# An antibody Fv against a Streptosporangiales regulatory protein

The surface this antibody covers is a patch of β-strands bordered by loops, one of them rich in proline. It belongs to a regulatory protein from Streptosporangiales, and the sequence used may be just one domain of that protein. All structures and outcomes here come from computation, and none has been measured in an assay.

The target: MRNIPVDLSALTFVCVSPPRPKLVNQETGEVKTDRNGQTVFTVGLSAADAMGRVDLLNVAVVGDQSVTIGEVVTPVGLVAFPWEAVLGGEKRWGVAYRADRIAPVSAVAPPPASASSGSSDSSAAAGVA

The starting Fv: VH: QVQLQQSGADLVRPGASVKLSCTASGFIFTFYEIHWVKQRPEQGLEWIGRIYPYNGNTKYAPKFQDKATLTADTSSNTAYLQLSSLTSEDTAVYYCGRDDLIMSWGQGTTLTVSS VL: DIVMTQSQKLMSTSVGDRVSITCKASQIILNFVAWYQQKPGQSPKPLIYLASIRHTGVPDRFTGSGSGTDFTLTINNVQSDDLADYFCLQWNSNPNTFGAGTKLELK

Modelled complex:
């Protein structure tokens, strides 16, 4: 199993780092692109559960994202990638995260006929930690 | 080593505009938001707004939306705060800061608005 | 706007004491709270982020705690170098807001 879908319903996500081009080579500044030539970005998210525990995630996303620090977001299509490698003669492992897009909570697809359009501006936090 | 070098103290007359600068070194300028904060003894610290130099996106506190304009020049690694229609209430120390979960502050620029 | 209230404007202490500086939010927030130290004529210095995590190089006698509306910066074994102003900041909601500060002085 390469991709582990993440259940979003139990978590609140807030942007804590702005979209940054993912670097292939830090010395040259070469950015990672997908097979279509689009830049891969990394967005920092906090993930909080109902108990108030917070994890920090770096989420890879293809293309420009309009998300800003402090916004409450939905990482649409969030998946976890377990990885394992030998680095410097040592076995290393971790979890990488990818999403299809980072959507503001208020940016929902057209709802079923029974829904109403309410809005909250609480997602517009300033982004100084 | 993260550094934010701010422009020197400035004395300006009411009604004028001023542009304060904040030059970054020791980090990739386009990867971090730059925030601006006003400090006065009676009003304490007030957040003005921020800019993301990668794409120029800005956010302002409502109080400063018609007072402040944030810009960034990625070729010189410099962020700018422009203040317009200056009054004596704009007399303050202005800080820029790099946001990385917590802010690293520049040294501050003292602005005095006096007749 | 979220108001961050630091009810103690001035606190007097002695070297070696334990001091707790409080910051109360006007509504329940997540742990997006930071603490800064400022000495006269200097810019603020980062201490604590995400309510409880020490910034690199900050001595472990500084601890941050709290959740919901109540956040605390604790200084154990106060040193003379710790005499400064201390500010909390919330960035949970726009606009970012600072507490008014707590001055820590020797007496």
């Amino acid at each position: 199993m390469r991709n582990i879908p993440v259940d979003l319903s139990a978590l609140t996500f807030v942007c804590v780092s702005p979209p940054r081009p993912k670097l292939v080579n830090q010395e040259t500044g070469e950015v990672k692109t997908d097979r279509n030539g689009q830049t891969v970005f990394t967005v920092g998210l906090s993930a909080a559960d109902a108990m108030g525990r917070v994890d920090l995630l770096n989420v890879a996303v293809v293309g420009d994202q309009s998300v800003t620090i402090g916004e409450v977001v939905t990482p649409v299509g969030l998946v976890a990638f377990p990885w394992e490698a030998v680095l410097g003669g040592e076995k290393r492992w971790g979890v990488a995260y990818r999403a299809d897009r980072i959507a503001p909570v208020s940016a929902v697809a057209p709802p079923p006929a029974s829904a109403s359009s309410g809005s909250s501006d609480s997602s517009a936090a300033a982004g100084v930690a | 080593q993260v550094q934010l070098q701010q422009s020197g103290a400035d004395l300006v007359r009411p009604g004028a505009s001023v542009k304060l600068s904040c030059t970054a070194s020791g980090f990739i300028f386009t990867f971090y938001e730059i925030h601006w904060v006003k400090q006065r003894p009676e009003q304490g610290l007030e957040w003005i707004g921020r800019i993301y130099p990668y794409n120029g996106n800005t956010k302002y506190a409502p109080k400063f939306q018609d007072k402040a304009t944030l810009t960034a020049d990625t070729s010189s690694n410099t962020a700018y705060l422009q203040l317009s229609s200056l009054t004596s209430e704009d007399t303050a120390v202005y800080y820029c800061g790099r946001d990385d979960l917590i802010m690293s502050w520049g040294q501050g620029t003292t602005l005095t608005v006096s007749s | 706007d979220i108001v961050m209230t630091q009810s103690q404007k001035l606190m007097s202490t002695s070297v070696g004491d334990r001091v707790s500086i409080t910051c109360k939010a006007s509504q329940i927030i997540l742990n997006f709270v930071a603490w800064y130290q400022q000495k006269p004529g200097q810019s603020p210095k980062p201490l604590i982020y995400l309510a409880s995590i020490r910034h690199t190089g900050v001595p472990d006698r500084f601890t941050g705690s709290g959740s919901g509306t109540d956040f605390t910066l604790t200084i154990n074994n106060v040193q003379s170098d710790d005499l400064a102003d201390y500010f909390c900041l919330q960035w949970n909601s726009n606009p970012n807001t600072f507490g008014a500060g707590t001055k820590l002085e020797l007496k």

Numbering runs sequentially along each chain and follows no antibody scheme. Binder residues carry VH or VL, and residues without a chain label are the target's. Each mutant is built on, and compared with, the best design so far, which I call the template.

At the outset, CDR-H1 and CDR-H2 lie along the loop from Pro18 to Leu23. CDR-H3 and the VL loops cover the strand residues Val14, Val16, Leu56 and Ile69, and the target's C-terminal tail tucks between the two chains.

## The VH loops and the centre of the site

VH Y32V/R50N with VL N31S leaves the Fv a much weaker binder in the prediction. In the template, VH Tyr32 rests against Arg20, VH Arg50 grazes Thr68 and Ala126, and VL Asn31 just reaches Val54. The mutant cannot be placed on the target with confidence, so there are no new contacts to read, and the loss cannot be pinned on any one substitution.

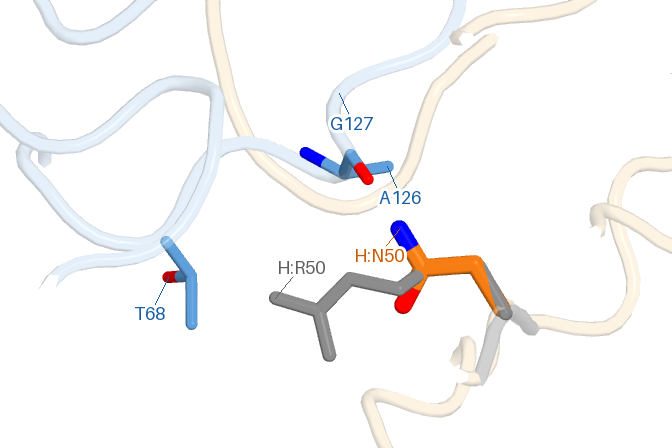
VH R50N, laid onto the template's pose near Thr68, Ala126 and Gly127, with the old side chain gray, the new one orange and target residues blue. These views use one predicted model apiece and draw its polar contacts as dashes; the text goes by what most predictions agree on, which may be fewer bonds.

Within the binder, the VH L101A change sharply decreases predicted affinity for the target. VH Leu101, in CDR-H3, sits against Val16, and with alanine the model again finds no reliable arrangement. A methyl group is presumably too short to cover this hydrophobic spot. We keep the starting template.

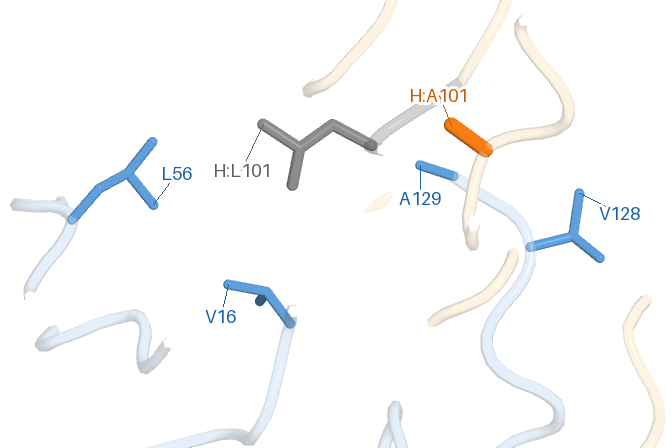
VH L101A, laid onto the template's pose beside Val16, Leu56, Val128 and Ala129.

## The Phe41 and Val14 flanks

With VH Y54R, the binder is expected to bind more tightly. The CDR-H2 tyrosine lies against Pro21 and Phe41. In a shifted pose, arginine keeps the Phe41 contact, hydrogen bonds to the Pro19 backbone and forms a salt bridge with Asp64. It probably suits the site because its aliphatic stem can still meet the aromatic ring while its charged tip reaches polar partners. This mutant becomes the template.

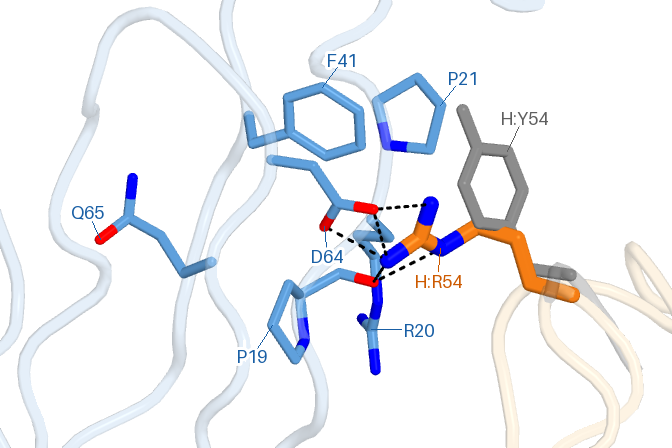
VH Y54R with Pro19, Arg20, Pro21, Phe41 and Asp64.

The next mutant is VL F32L, and its modelled target binding is enhanced. The CDR-L1 phenylalanine touches both Val14 and Val16, whereas leucine touches only Val14, and the pose moves again. A lost contact hardly explains a gain, though a smaller hydrophobic side chain may let the Fv settle better against the strand. VL Leu32 is carried forward.

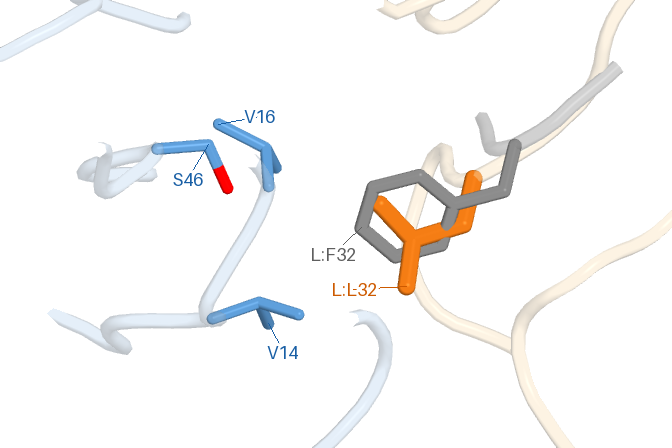
VL F32L beside Val14, Val16 and Ser46.

## Along the proline-rich loop

Given VH I28W, the model expects binding that is greatly diminished. The isoleucine, at the edge of CDR-H1, only brushes Leu23 and Gln26. Tryptophan hydrogen bonds to the Gln26 backbone and leans on Thr28 and Gly29, and VH Glu33 picks up Pro18. However, VH Arg54 loses its hydrogen bond to Pro19. My reading is that the bulky ring gains contacts at the rim by disturbing the fit further in.

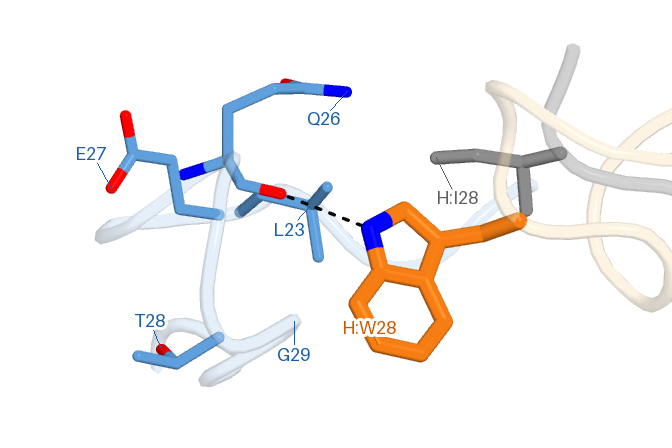
VH I28W with Leu23, Gln26, Thr28 and Gly29.

If VH F31S is engineered into the template, the target is predicted to find it a looser partner. The CDR-H1 phenylalanine spreads across Arg20, Pro21 and Leu23. Serine retains the Arg20 contact and a backbone hydrogen bond to it, but reaches neither Pro21 nor Leu23. The ring's value seems to lie in covering those two nonpolar side chains.

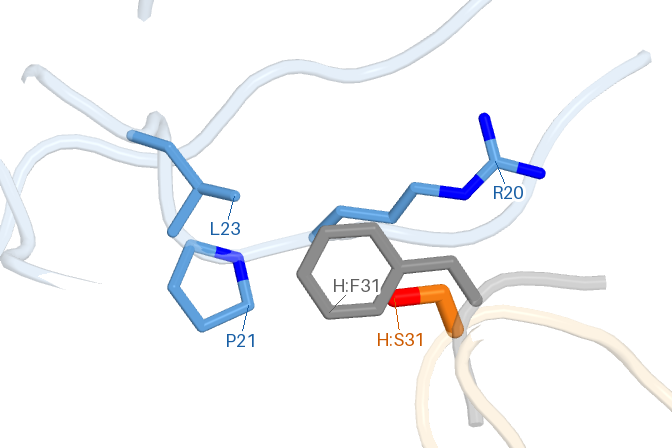
VH F31S against Arg20, Pro21 and Leu23.

VH Y52R leaves the Fv a far weaker predicted binder. This CDR-H2 tyrosine lies over Pro18 and Pro19 and hydrogen bonds to the Pro19 backbone. Arginine instead bonds to the backbone of Gln65 and Val67, the pose shifts, and VH Glu33 trades Ile69 for Pro18. Aromatic rings stack well against proline, and the new hydrogen bonds apparently cannot replace that fit. The exchange that helps at VH position 54 thus hurts just two residues away.

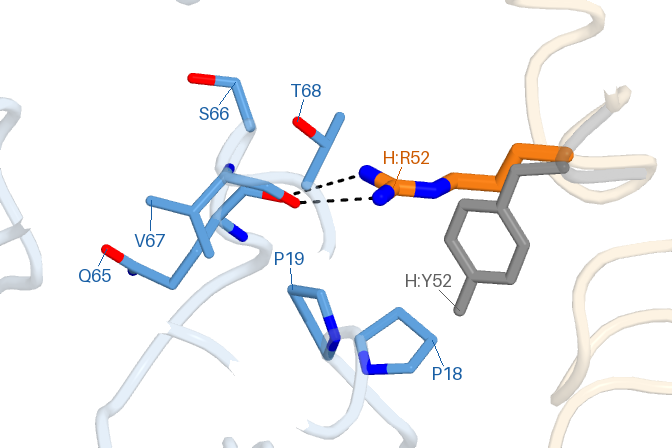
VH Y52R, with the template laid onto the mutant's pose, near Pro18, Pro19, Gln65 and Val67.

## Around Val14 and Ile69

Within the binder, the VL L30N change decreases computed affinity for the target. Leucine and asparagine both make only glancing contact with Val14 and Val72, so the contacts do not explain the drop. A polar amide may simply be a poorer neighbour for two valines.

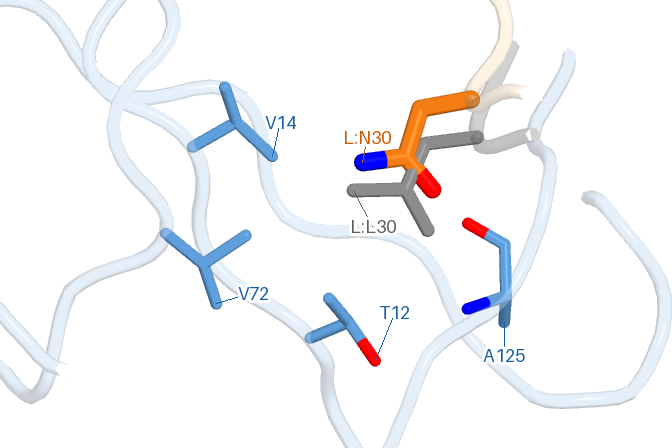
VL L30N near Val14 and Val72.

With VH D99S, the binder is expected to bind about as tightly as before. Either side chain at this CDR-H3 position only skims Ile69. The pose shifts and VL Leu50 lets go of Leu56, with little net effect. The acidic group appears dispensable in this template, but with nothing gained, VH Asp99 stays.

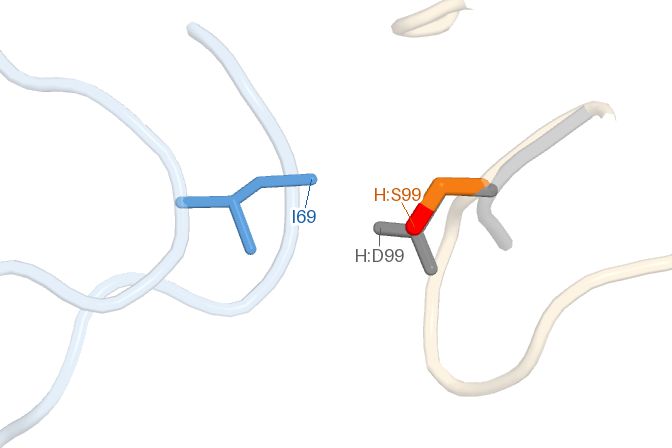
VH D99S next to Ile69.

For mutant VH E33M/R50T/L101V, predicted target binding is strongly diminished. VH Met33 adds Pro18 to the glutamate's Ile69 contact. VH Thr50 gives up the arginine's light touch on Thr68, and VH Val101 loses the leucine's hold on Val16 and Leu56, leaving neither with a stable partner. As the pose shifts, VH Asp100 moves onto Val16 and hydrogen bonds to Ser17, while VL Trp91 comes off Ile69. Shortening VH Leu101 is a plausible culprit given the alanine result, but the three substitutions cannot be separated.

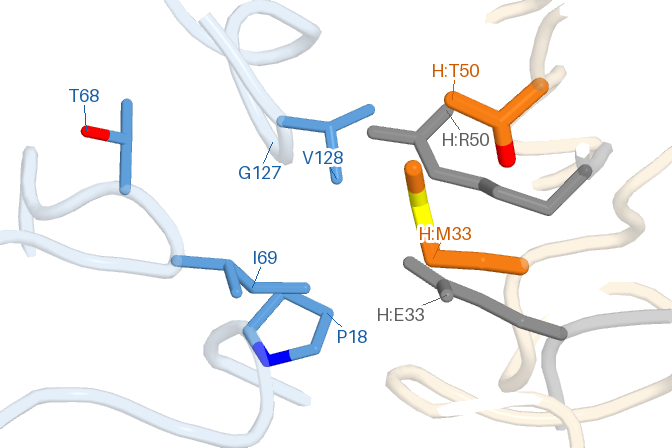
VH E33M/R50T with Pro18, Thr68 and Ile69.

Given VH E33I with VL N31H/A51R, the model expects improved binding. VH Ile33 spans Pro18 and Ile69, a nonpolar pair of which the glutamate meets only Ile69. Neither of the old VL residues holds a lasting contact. Now VL His31 hydrogen bonds to Ser46 and lies against it and Val54, while VL Arg51, in CDR-L2, bonds to the Gly52 backbone. VH Arg50 also settles against Ile69.

Each substitution makes chemical sense, but none can be credited alone. Indeed, methionine at VH position 33 reaches the same pair in the previous mutant, which fares badly. All three substitutions pass into the template.

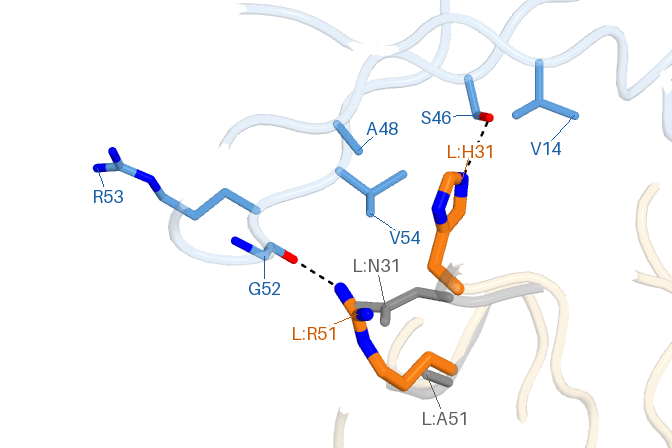
VL N31H/A51R with Ser46, Gly52 and Val54.

## The Pro21 and Val16 patches

If VH F31E is engineered into this template, the target should, by the model, find it a much looser partner. Like serine, glutamate keeps Arg20 and makes a backbone hydrogen bond to it, but abandons Pro21 and Leu23. No salt bridge to Arg20 appears. Elsewhere, VH Arg50 leaves Ile69, VH Tyr52 no longer rests on Pro19, and VL Leu50 moves from Leu56 to Ser46. Both mutants at this position suggest that nonpolar coverage is what counts, even beside an arginine.

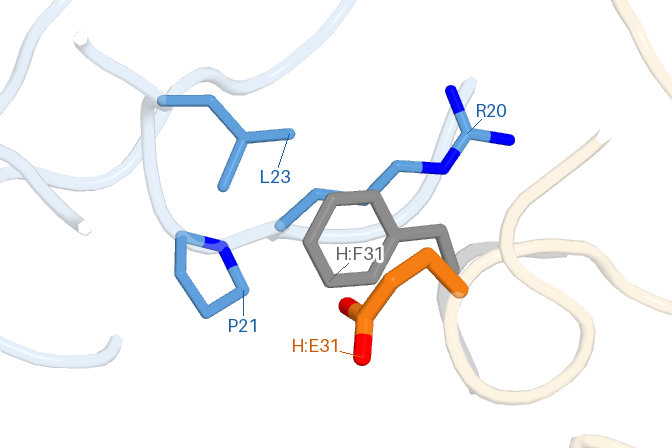
VH F31E against Arg20, Pro21 and Leu23.

VL W91F leaves the Fv a far weaker binder in the model. The CDR-L3 tryptophan bridges Val16, Ile69 and Gly70, while phenylalanine scarcely reaches Ile69. VH Arg50 also loses Ile69, and VL Leu50 loses Leu56. Being aromatic is evidently not enough, and the full breadth of the indole is probably needed to span the site.

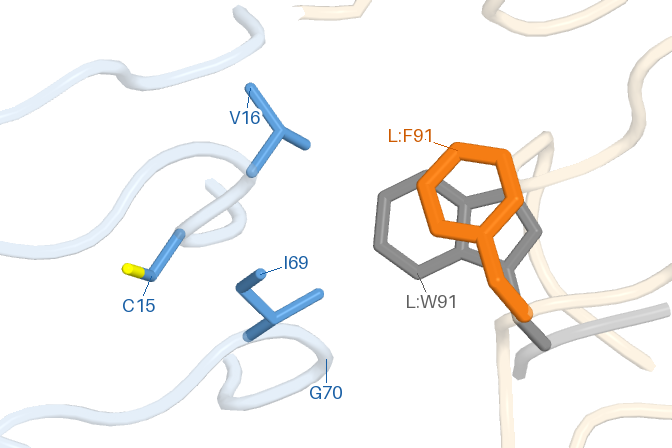
VL W91F with Val16, Ile69 and Gly70.

Within the present template, the VH L101A change again greatly decreases predicted affinity. This time there is a pose to inspect: alanine loses Val16 and finds nothing in its place. The Fv shifts, VH Asp100 moves onto Val16, and VL His31 no longer lies against Ser46. The substitutions gained since the start do not seem to make up for a short side chain here.

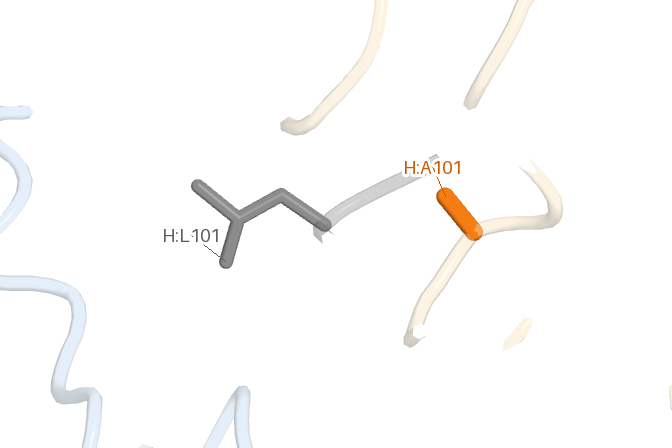
VH L101A, with the template laid onto the mutant's pose and no target residue close enough to be drawn.

With VH L101M, the binder is expected to bind about as tightly as the template. Methionine keeps the leucine's Val16 contact and, in a shifted pose, also reaches Leu56. Set beside alanine and valine, this suggests that the position needs a hydrophobic side chain long enough to reach Val16. The extra contact brings no clear benefit, so VH Leu101 stays.

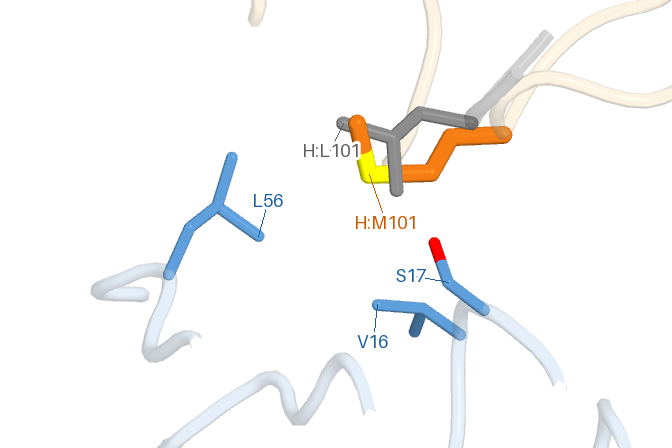
VH L101M with Val16, Ser17 and Leu56.

## What the target wants

The best design carries VH E33I/Y54R and VL N31H/F32L/A51R. It is predicted to bind far better than the starting Fv, and its interface is modelled with confidence.

Its sequence: VH: QVQLQQSGADLVRPGASVKLSCTASGFIFTFYIIHWVKQRPEQGLEWIGRIYPRNGNTKYAPKFQDKATLTADTSSNTAYLQLSSLTSEDTAVYYCGRDDLIMSWGQGTTLTVSS VL: DIVMTQSQKLMSTSVGDRVSITCKASQIILHLVAWYQQKPGQSPKPLIYLRSIRHTGVPDRFTGSGSGTDFTLTINNVQSDDLADYFCLQWNSNPNTFGAGTKLELK

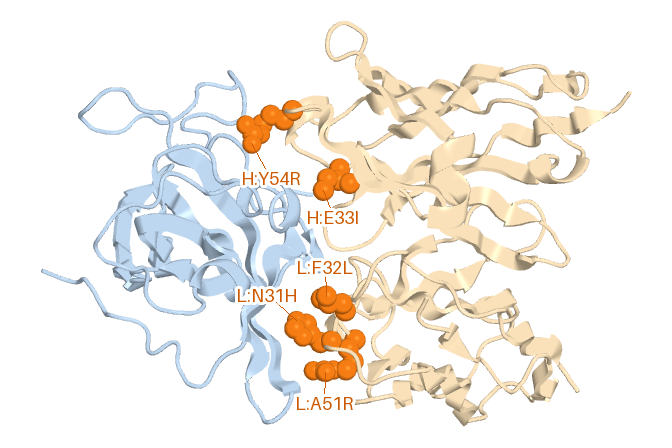
The final complex, with the target pale blue, the binder pale orange and the side chains that differ from the start as orange spheres.

The predictions favor a hydrophobic centre, with tryptophan at VL position 91 across Val16, Ile69 and Gly70, and leucine or methionine at VH position 101 against Val16. Along the proline-rich loop they favor aromatic rings: VH Phe31 over Pro21 and Leu23, and VH Tyr52 over Pro18 and Pro19. Beside Val14, they prefer leucine to phenylalanine at VL position 32 and to asparagine at VL position 30.

Polar side chains are favored where they find specific partners, most clearly VH Arg54 with Asp64 and the Pro19 backbone. VL His31 at Ser46, VL Arg51 at Gly52 and the nonpolar VH Ile33 between Pro18 and Ile69 are supported only as a group.

The changes to avoid, by these predictions, are shrinking VL Trp91 or VH Leu101, replacing the ring of VH Phe31 or VH Tyr52 with a polar or charged group, and putting a bulky tryptophan at VH position 28 on the rim.